The target was a phage protein from Zooshikella, possibly a single domain of it.

Target sequence: MENLQKIKPGSLLAWSVSDHDGVERYFKIIFHEHEEGAKQIAKYAMRYKAEELVAHREPKFDRYAALGYVPVSELLLYGWSAVCGGCGKAISLHQKKTFKNVLTEGEDIWCNIDCFIKQRFREQKSNAYNNDTNQQPVQLEL

Starting binder: MRRLTARERRRLRGPYEGPRPIDLEEFFRSLSDEEDIAILRFLLRGPAGAERAERVLRYSDNPRVRRVVDEFLAQ

A model of the two together, with the target as the first chain:
Amino acid sequence: MENLQKIKPGSLLAWSVSDHDGVERYFKIIFHEHEEGAKQIAKYAMRYKAEELVAHREPKFDRYAALGYVPVSELLLYGWSAVCGGCGKAISLHQKKTFKNVLTEGEDIWCNIDCFIKQRFREQKSNAYNNDTNQQPVQLEL
Amino acid sequence: MRRLTARERRRLRGPYEGPRPIDLEEFFRSLSDEEDIAILRFLLRGPAGAERAERVLRYSDNPRVRRVVDEFLAQ
């Protein structure tokens, strides 16, 4: 029995979710009422089974539930590194030199404008590829 | 269940690496040069900017740093 009424709007809590085996060593911050729900959301993003994921409470980030993401500056202040969307470098407060040109939008961060452009160009190519794949005409069989 | 390709794993991994602790008191106390001012402005732009401004004023007696914070709070 699927019961959508059990998925109630309530206090959304912050969870850091990562793979159980630690292969990728990267985390996603998810807002959800409980651990299993956070893992199910991350499963879509990470393409793992939920039982392959580990979720940890991050109470200090609960205040951002209404915003829907943790501001990158807040993550950095708590010692997290955020991955540049352009070049893939980790950006942290332990590395001062990058902040002169740093750009942010929501939970995304870039070392500089060149990294931002690089990601935007890559995303446009990826979207065009996905659209072409989804819109690719059916070849008539001969 | 198929295993993800390297591209899919890269796209799906979280955008964050786990924390390395920062001594925030020492961090704010040590802000001084041009690179530090850039970090400070970055930290003030977020939703918690006012709280960060208070932390800076609590820990820093650098005149340039305090001026940047005072200008932010006057907005």

All structures and outcomes here are computed predictions, and none comes from an experiment.

The first variant swapped P to I at position 15, in the loop after the binder's first helix, and ranked worse. The proline had only grazed the target's S81 and V83, yet with isoleucine the binder could not be placed reliably. The proline's rigid ring may have helped shape the loop.

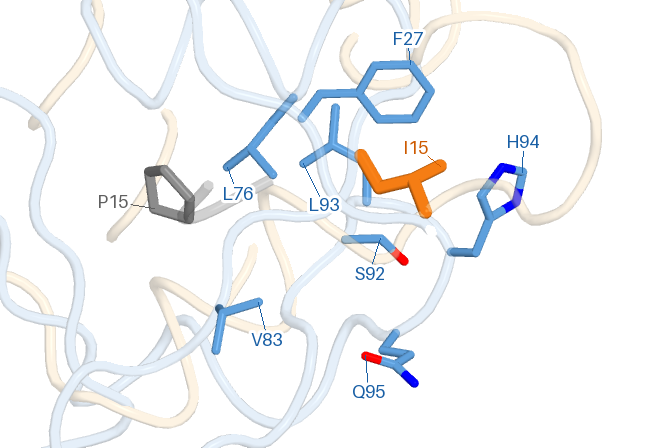
P to I at position 15, overlaid on the earlier pose near target F27, V83 and L93, with the old side chain gray, the new one orange and target residues blue. The close-ups each come from a single predicted structure, whose polar contacts are dashed; a bond that most other predictions lack is treated as absent in the text.

L to E at position 4, near the binder's N-terminus, ranked better and became the incumbent. The leucine had rested against target R47, and the glutamate formed a salt bridge with it, a natural pairing for a positive side chain. The pose also shifted and binder G18 gained a backbone hydrogen bond with target R25, so the benefit may not have been purely local.

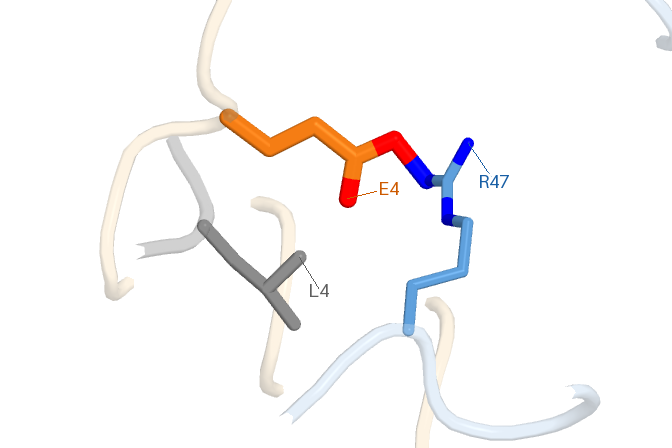
L to E at position 4 beside target R47, with the old binder overlaid on the new pose.

Next came L to A at position 12, Y to H at position 16 and E to F at position 17, which together ranked about level with the incumbent. Position 12, in the first helix, only brushed target A45 either way. In the loop, H16 kept the tyrosine's contacts with target L75 and W80 but lost I29, A82 and a hydrogen bond to the E107 backbone. F17 spread beyond target Y26 to R25, V83 and A90. Losses and gains may have cancelled, and the swaps were not kept.

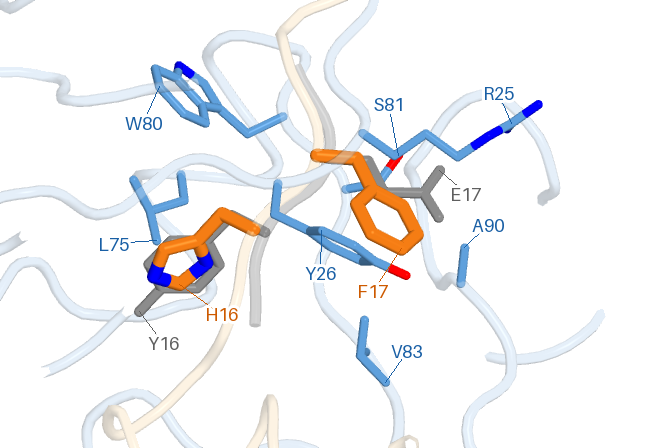
Y to H at position 16 and E to F at position 17, among target Y26, L75, W80 and V83.

With P to S at position 21 and F to W at position 42, the design ranked worse. The loop serine gained a backbone hydrogen bond to target H94. In the third helix, F42 had nestled among target S73, L76, F99, V102 and T104; tryptophan traded V102 for V72 and hydrogen-bonded to T104. The new bonds do not explain the decline, though a looser loop or an oversized ring might.

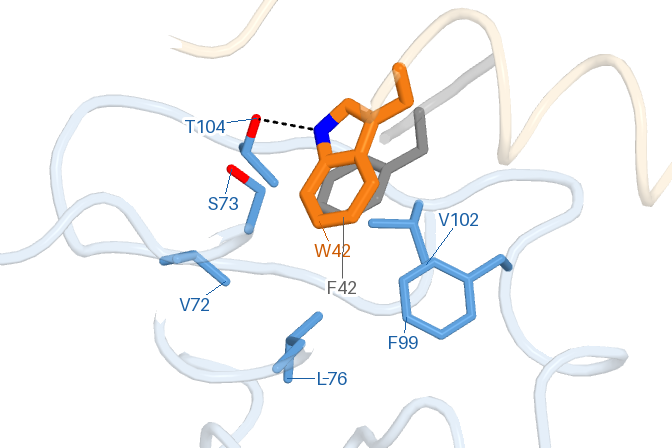
F to W at position 42, with target V72, L76, F99, V102 and T104.

E to L at position 17 and I to F at position 22, both in the long loop, produced a better-ranked variant that took over as the incumbent. L17 kept the backbone hydrogen bond with target S81 and lay against both that residue and Y26. F22 retained the isoleucine's contacts with target G79, L93 and H94 and also reached L77. Fuller nonpolar packing was a plausible cause, though neither swap could be credited alone.

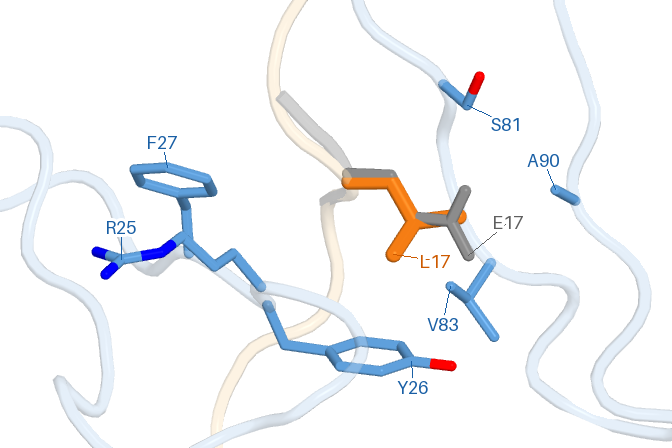
E to L at position 17, near target Y26, S81 and V83.

The following variant combined R to E at position 11, G to S at position 46 and R to N at position 52, and ranked far better. E11, in the first helix, merely skimmed target A45. S46, in the loop after the third helix, hydrogen-bonded to target S73, where glycine had made no lasting contact. In the fourth helix, N52 gave up the arginine's hydrogen bond to S73 and its salt bridge with target E74. Perhaps the small serine served S73 at less cost than a long, flexible arginine, but the contacts did not clearly explain so large a gain. All three swaps entered the incumbent.

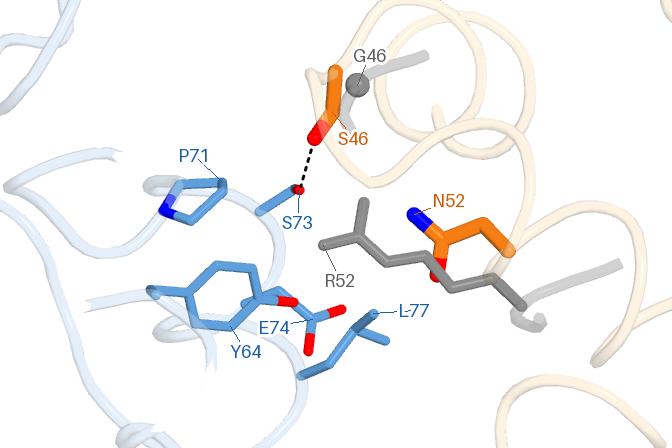
G to S at position 46 and R to N at position 52, around target S73, E74 and L77.

G to I at position 14, paired with R to Y at position 45, ranked worse. The loop glycine had lain lightly along target Y26, F27 and K28, whereas isoleucine sat loosely by V83 and E107 in a shifted pose. At the end of the third helix, tyrosine lost the arginine's hydrogen bond to the backbone of target V102. A branched residue may have strained a turn suited to glycine, though either swap could have been responsible.

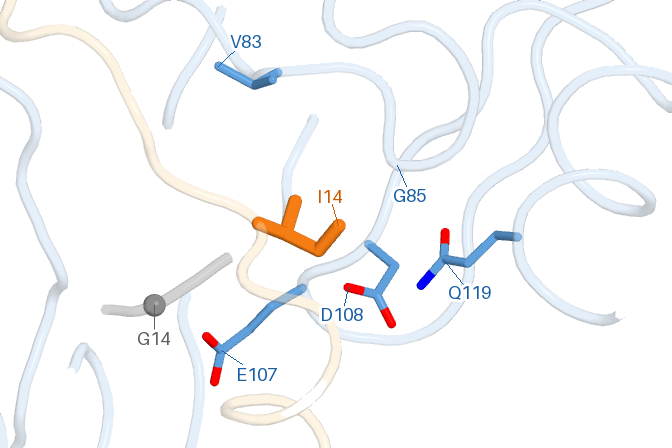
G to I at position 14 near target V83 and E107, with the old binder overlaid on the new pose.

The ranking hardly moved with R to H at position 10 and E to D at position 35. In the first helix, histidine stayed against target V83 but lost G85 and the arginine's salt bridge with D108. In the third, aspartate formed a salt bridge with target K97, which glutamate had only approached. One charge pair may have offset the other, and the incumbent stayed.

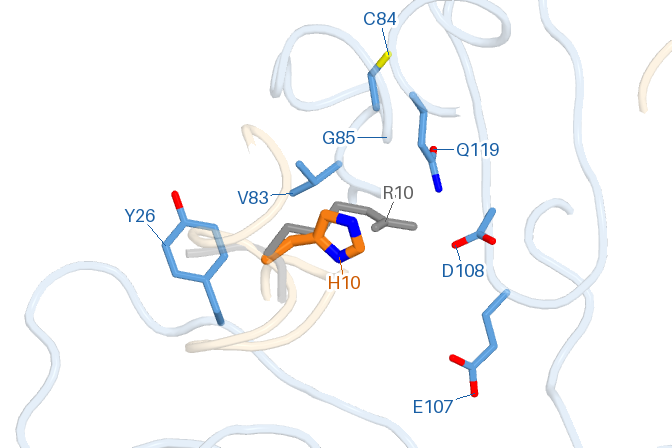
R to H at position 10, with target V83, G85 and D108.

A variant carrying F to Y at position 27, A to L at position 38 and L to S at position 43 ranked far worse. Y27, in the second helix, still met target L77 and L93, but brought a hydroxyl to that greasy surface. In the third helix, L38 added target F99 to the alanine's contact with K100, while S43 lost L77 and scarcely reached S73. Removing the leucine's nonpolar bulk was a likely cost, although it was not tested separately.

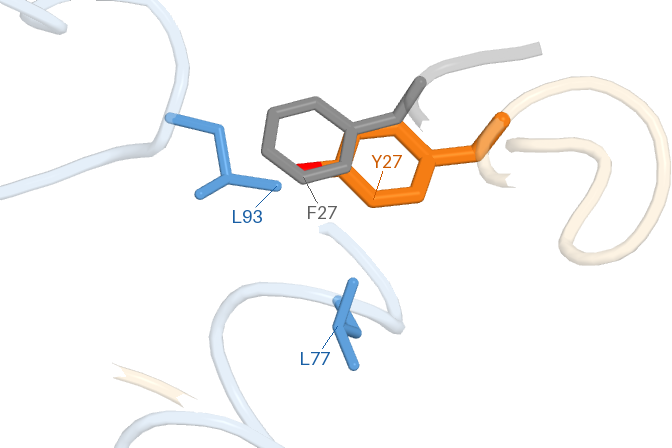
F to Y at position 27, beside target L77 and L93.

Y to H at position 16, this time alone, ranked worse. Histidine preserved the backbone hydrogen bond with target F27 and the contacts with L75 and W80, but again lost I29, A82 and the bond to E107. Binder R10 also let go of target V83, G85 and D108. The smaller ring seemed to underfill the site, a cost that the accompanying swaps may have masked earlier.

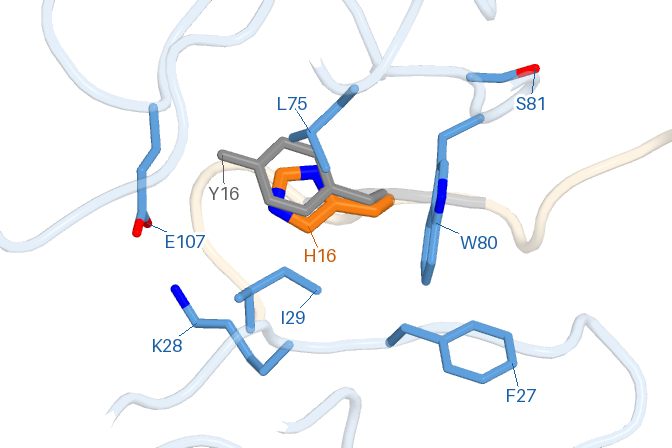
Y to H at position 16, among target F27, I29, L75, W80 and E107.

Y to S at position 16 likewise ranked worse. Serine kept only the backbone bond with target F27 and contact with W80, and binder R10 lost the same partners. Both replacements suggested that this site favored a large ring able to cover nonpolar residues and carry a hydroxyl as far as the backbone of target E107.

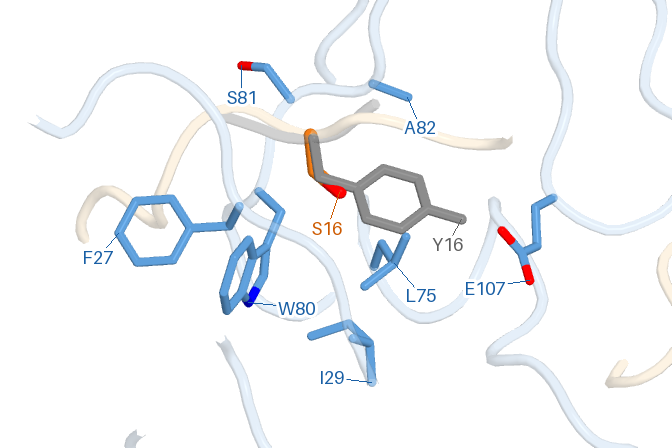
Y to S at position 16, with target I29, L75, W80, A82 and E107.

Swapping R to V at position 9, F to A at position 22 and D to E at position 36 left the design ranked far worse, with no dependable pose. Previously R9, in the first helix, had leaned on target Y26, F22 had covered target L77, G79, L93 and H94, and D36, in the third helix, had formed a salt bridge with target K96. Losing the phenylalanine ring looked the most damaging, but the three effects could not be separated.

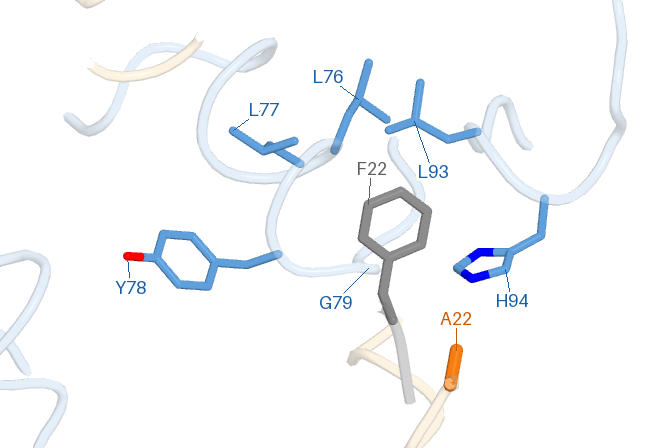
F to A at position 22, with target L77, G79, L93 and H94.

P to A at position 15 together with P to Q at position 47 ranked worse. A15 kept the backbone hydrogen bond with target V83 but lost the proline's contact with K28. Q47, in the loop before the fourth helix, stayed against target P71, reached L67 and hydrogen-bonded to Y69. As with the earlier isoleucine, removing P15 may have unsettled its loop, although here a second proline was removed too.

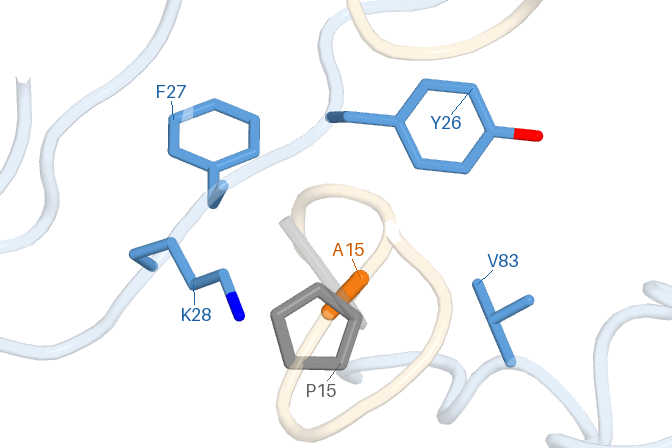
P to A at position 15, near target K28 and V83.

The variant with R to F at position 20 and P to T at position 21 ranked worse. F20 maintained the backbone bond with target G79, but lost the arginine's hydrogen bond and packing with target H94. T21 lost the proline's backbone bond to that histidine, and binder F22 slipped off it as well. This stretch of loop apparently depended on its hold on H94.

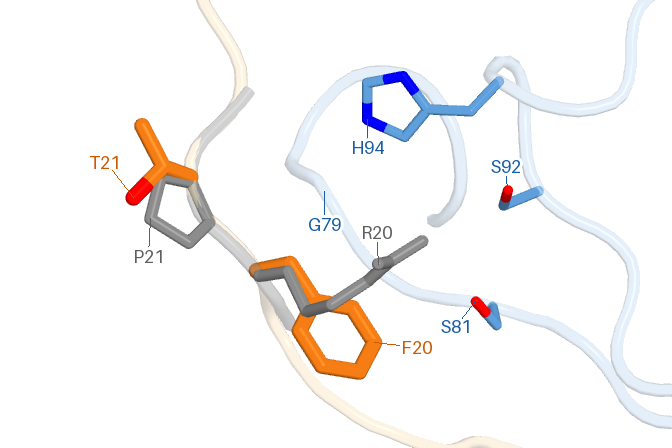
R to F at position 20 and P to T at position 21, beside target G79 and H94.

L to Q at position 24 and F to Y at position 28, both in the second helix, ranked much the same as the incumbent and were not retained. Both positions remained against target L77, and the glutamine added a hydrogen bond to its backbone. They probably lay near enough to the edge of the patch to tolerate polar groups.

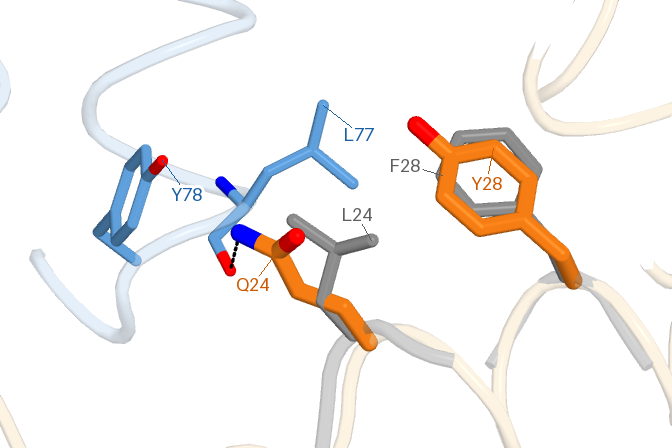
L to Q at position 24 and F to Y at position 28, by target L77 and Y78.

R to H at position 13, L to I at position 24 and L to W at position 43 jointly ranked worse. H13, in the first helix, met target Y26 and Y48 as arginine had. I24 added target Y78 to its L77 contact, and W43 added target L93 to S73 and L77. However, binder F22 lost target G79 and binder F42 lost target L76, so the bulky tryptophan may have displaced its neighbors.

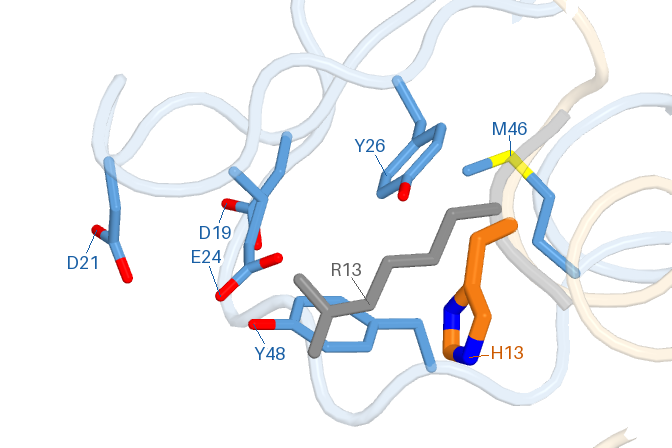
R to H at position 13, near target Y26 and Y48.

D to Y at position 33, in the loop between the second and third helices, left the ranking essentially unchanged and was not adopted. Neither residue made a persistent contact with the target, which probably explained the indifference.

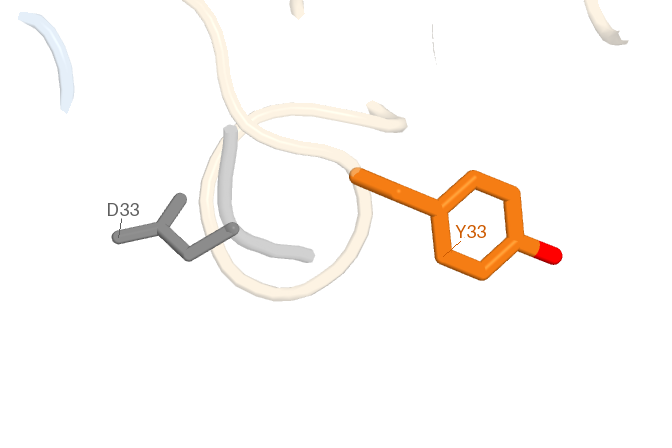
D to Y at position 33, with the old binder overlaid on the new pose and no target residue close enough to draw.

The best design overall carried the swaps to E4, E11, L17, F22, S46 and N52. It ranked far better than the start, and its interface was predicted with confidence, although the early salt bridge from E4 to target R47 was no longer among its contacts.

Final binder: MRRETARERRELRGPYLGPRPFDLEEFFRSLSDEEDIAILRFLLRSPAGAENAERVLRYSDNPRVRRVVDEFLAQ

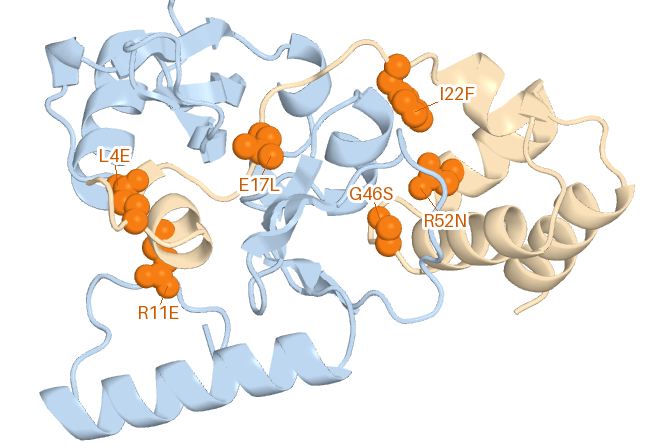
The final complex, with the target pale blue, the binder pale orange and side chains that differ from the start as orange spheres.

For this target, the predictions favored a binder loop held by backbone hydrogen bonds to target F27, G79, S81 and V83. Within that loop they favored proline at 15, tyrosine at 16 for the site around target I29, L75 and W80, a nonpolar side chain at 17, and arginine and proline at 20 and 21 to engage target H94. Binder F22, F27 and L43 supplied nonpolar cover around target L77 and L93, while F42 sat against target L76, F99 and V102. At the rim, the preferred design placed a small hydrogen-bonding residue at 46 beside target S73, and charged partners opposite target K96, R63, E74 and D108.

The clearest things to avoid were a smaller residue at 16 and isoleucine at 15. Evidence from combined swaps also argued against shrinking 22 or 43, placing tryptophan at 42 or 43, and replacing G14. Positions 24, 28 and 33 appeared more forgiving, and extra contacts alone did not ensure better predicted binding.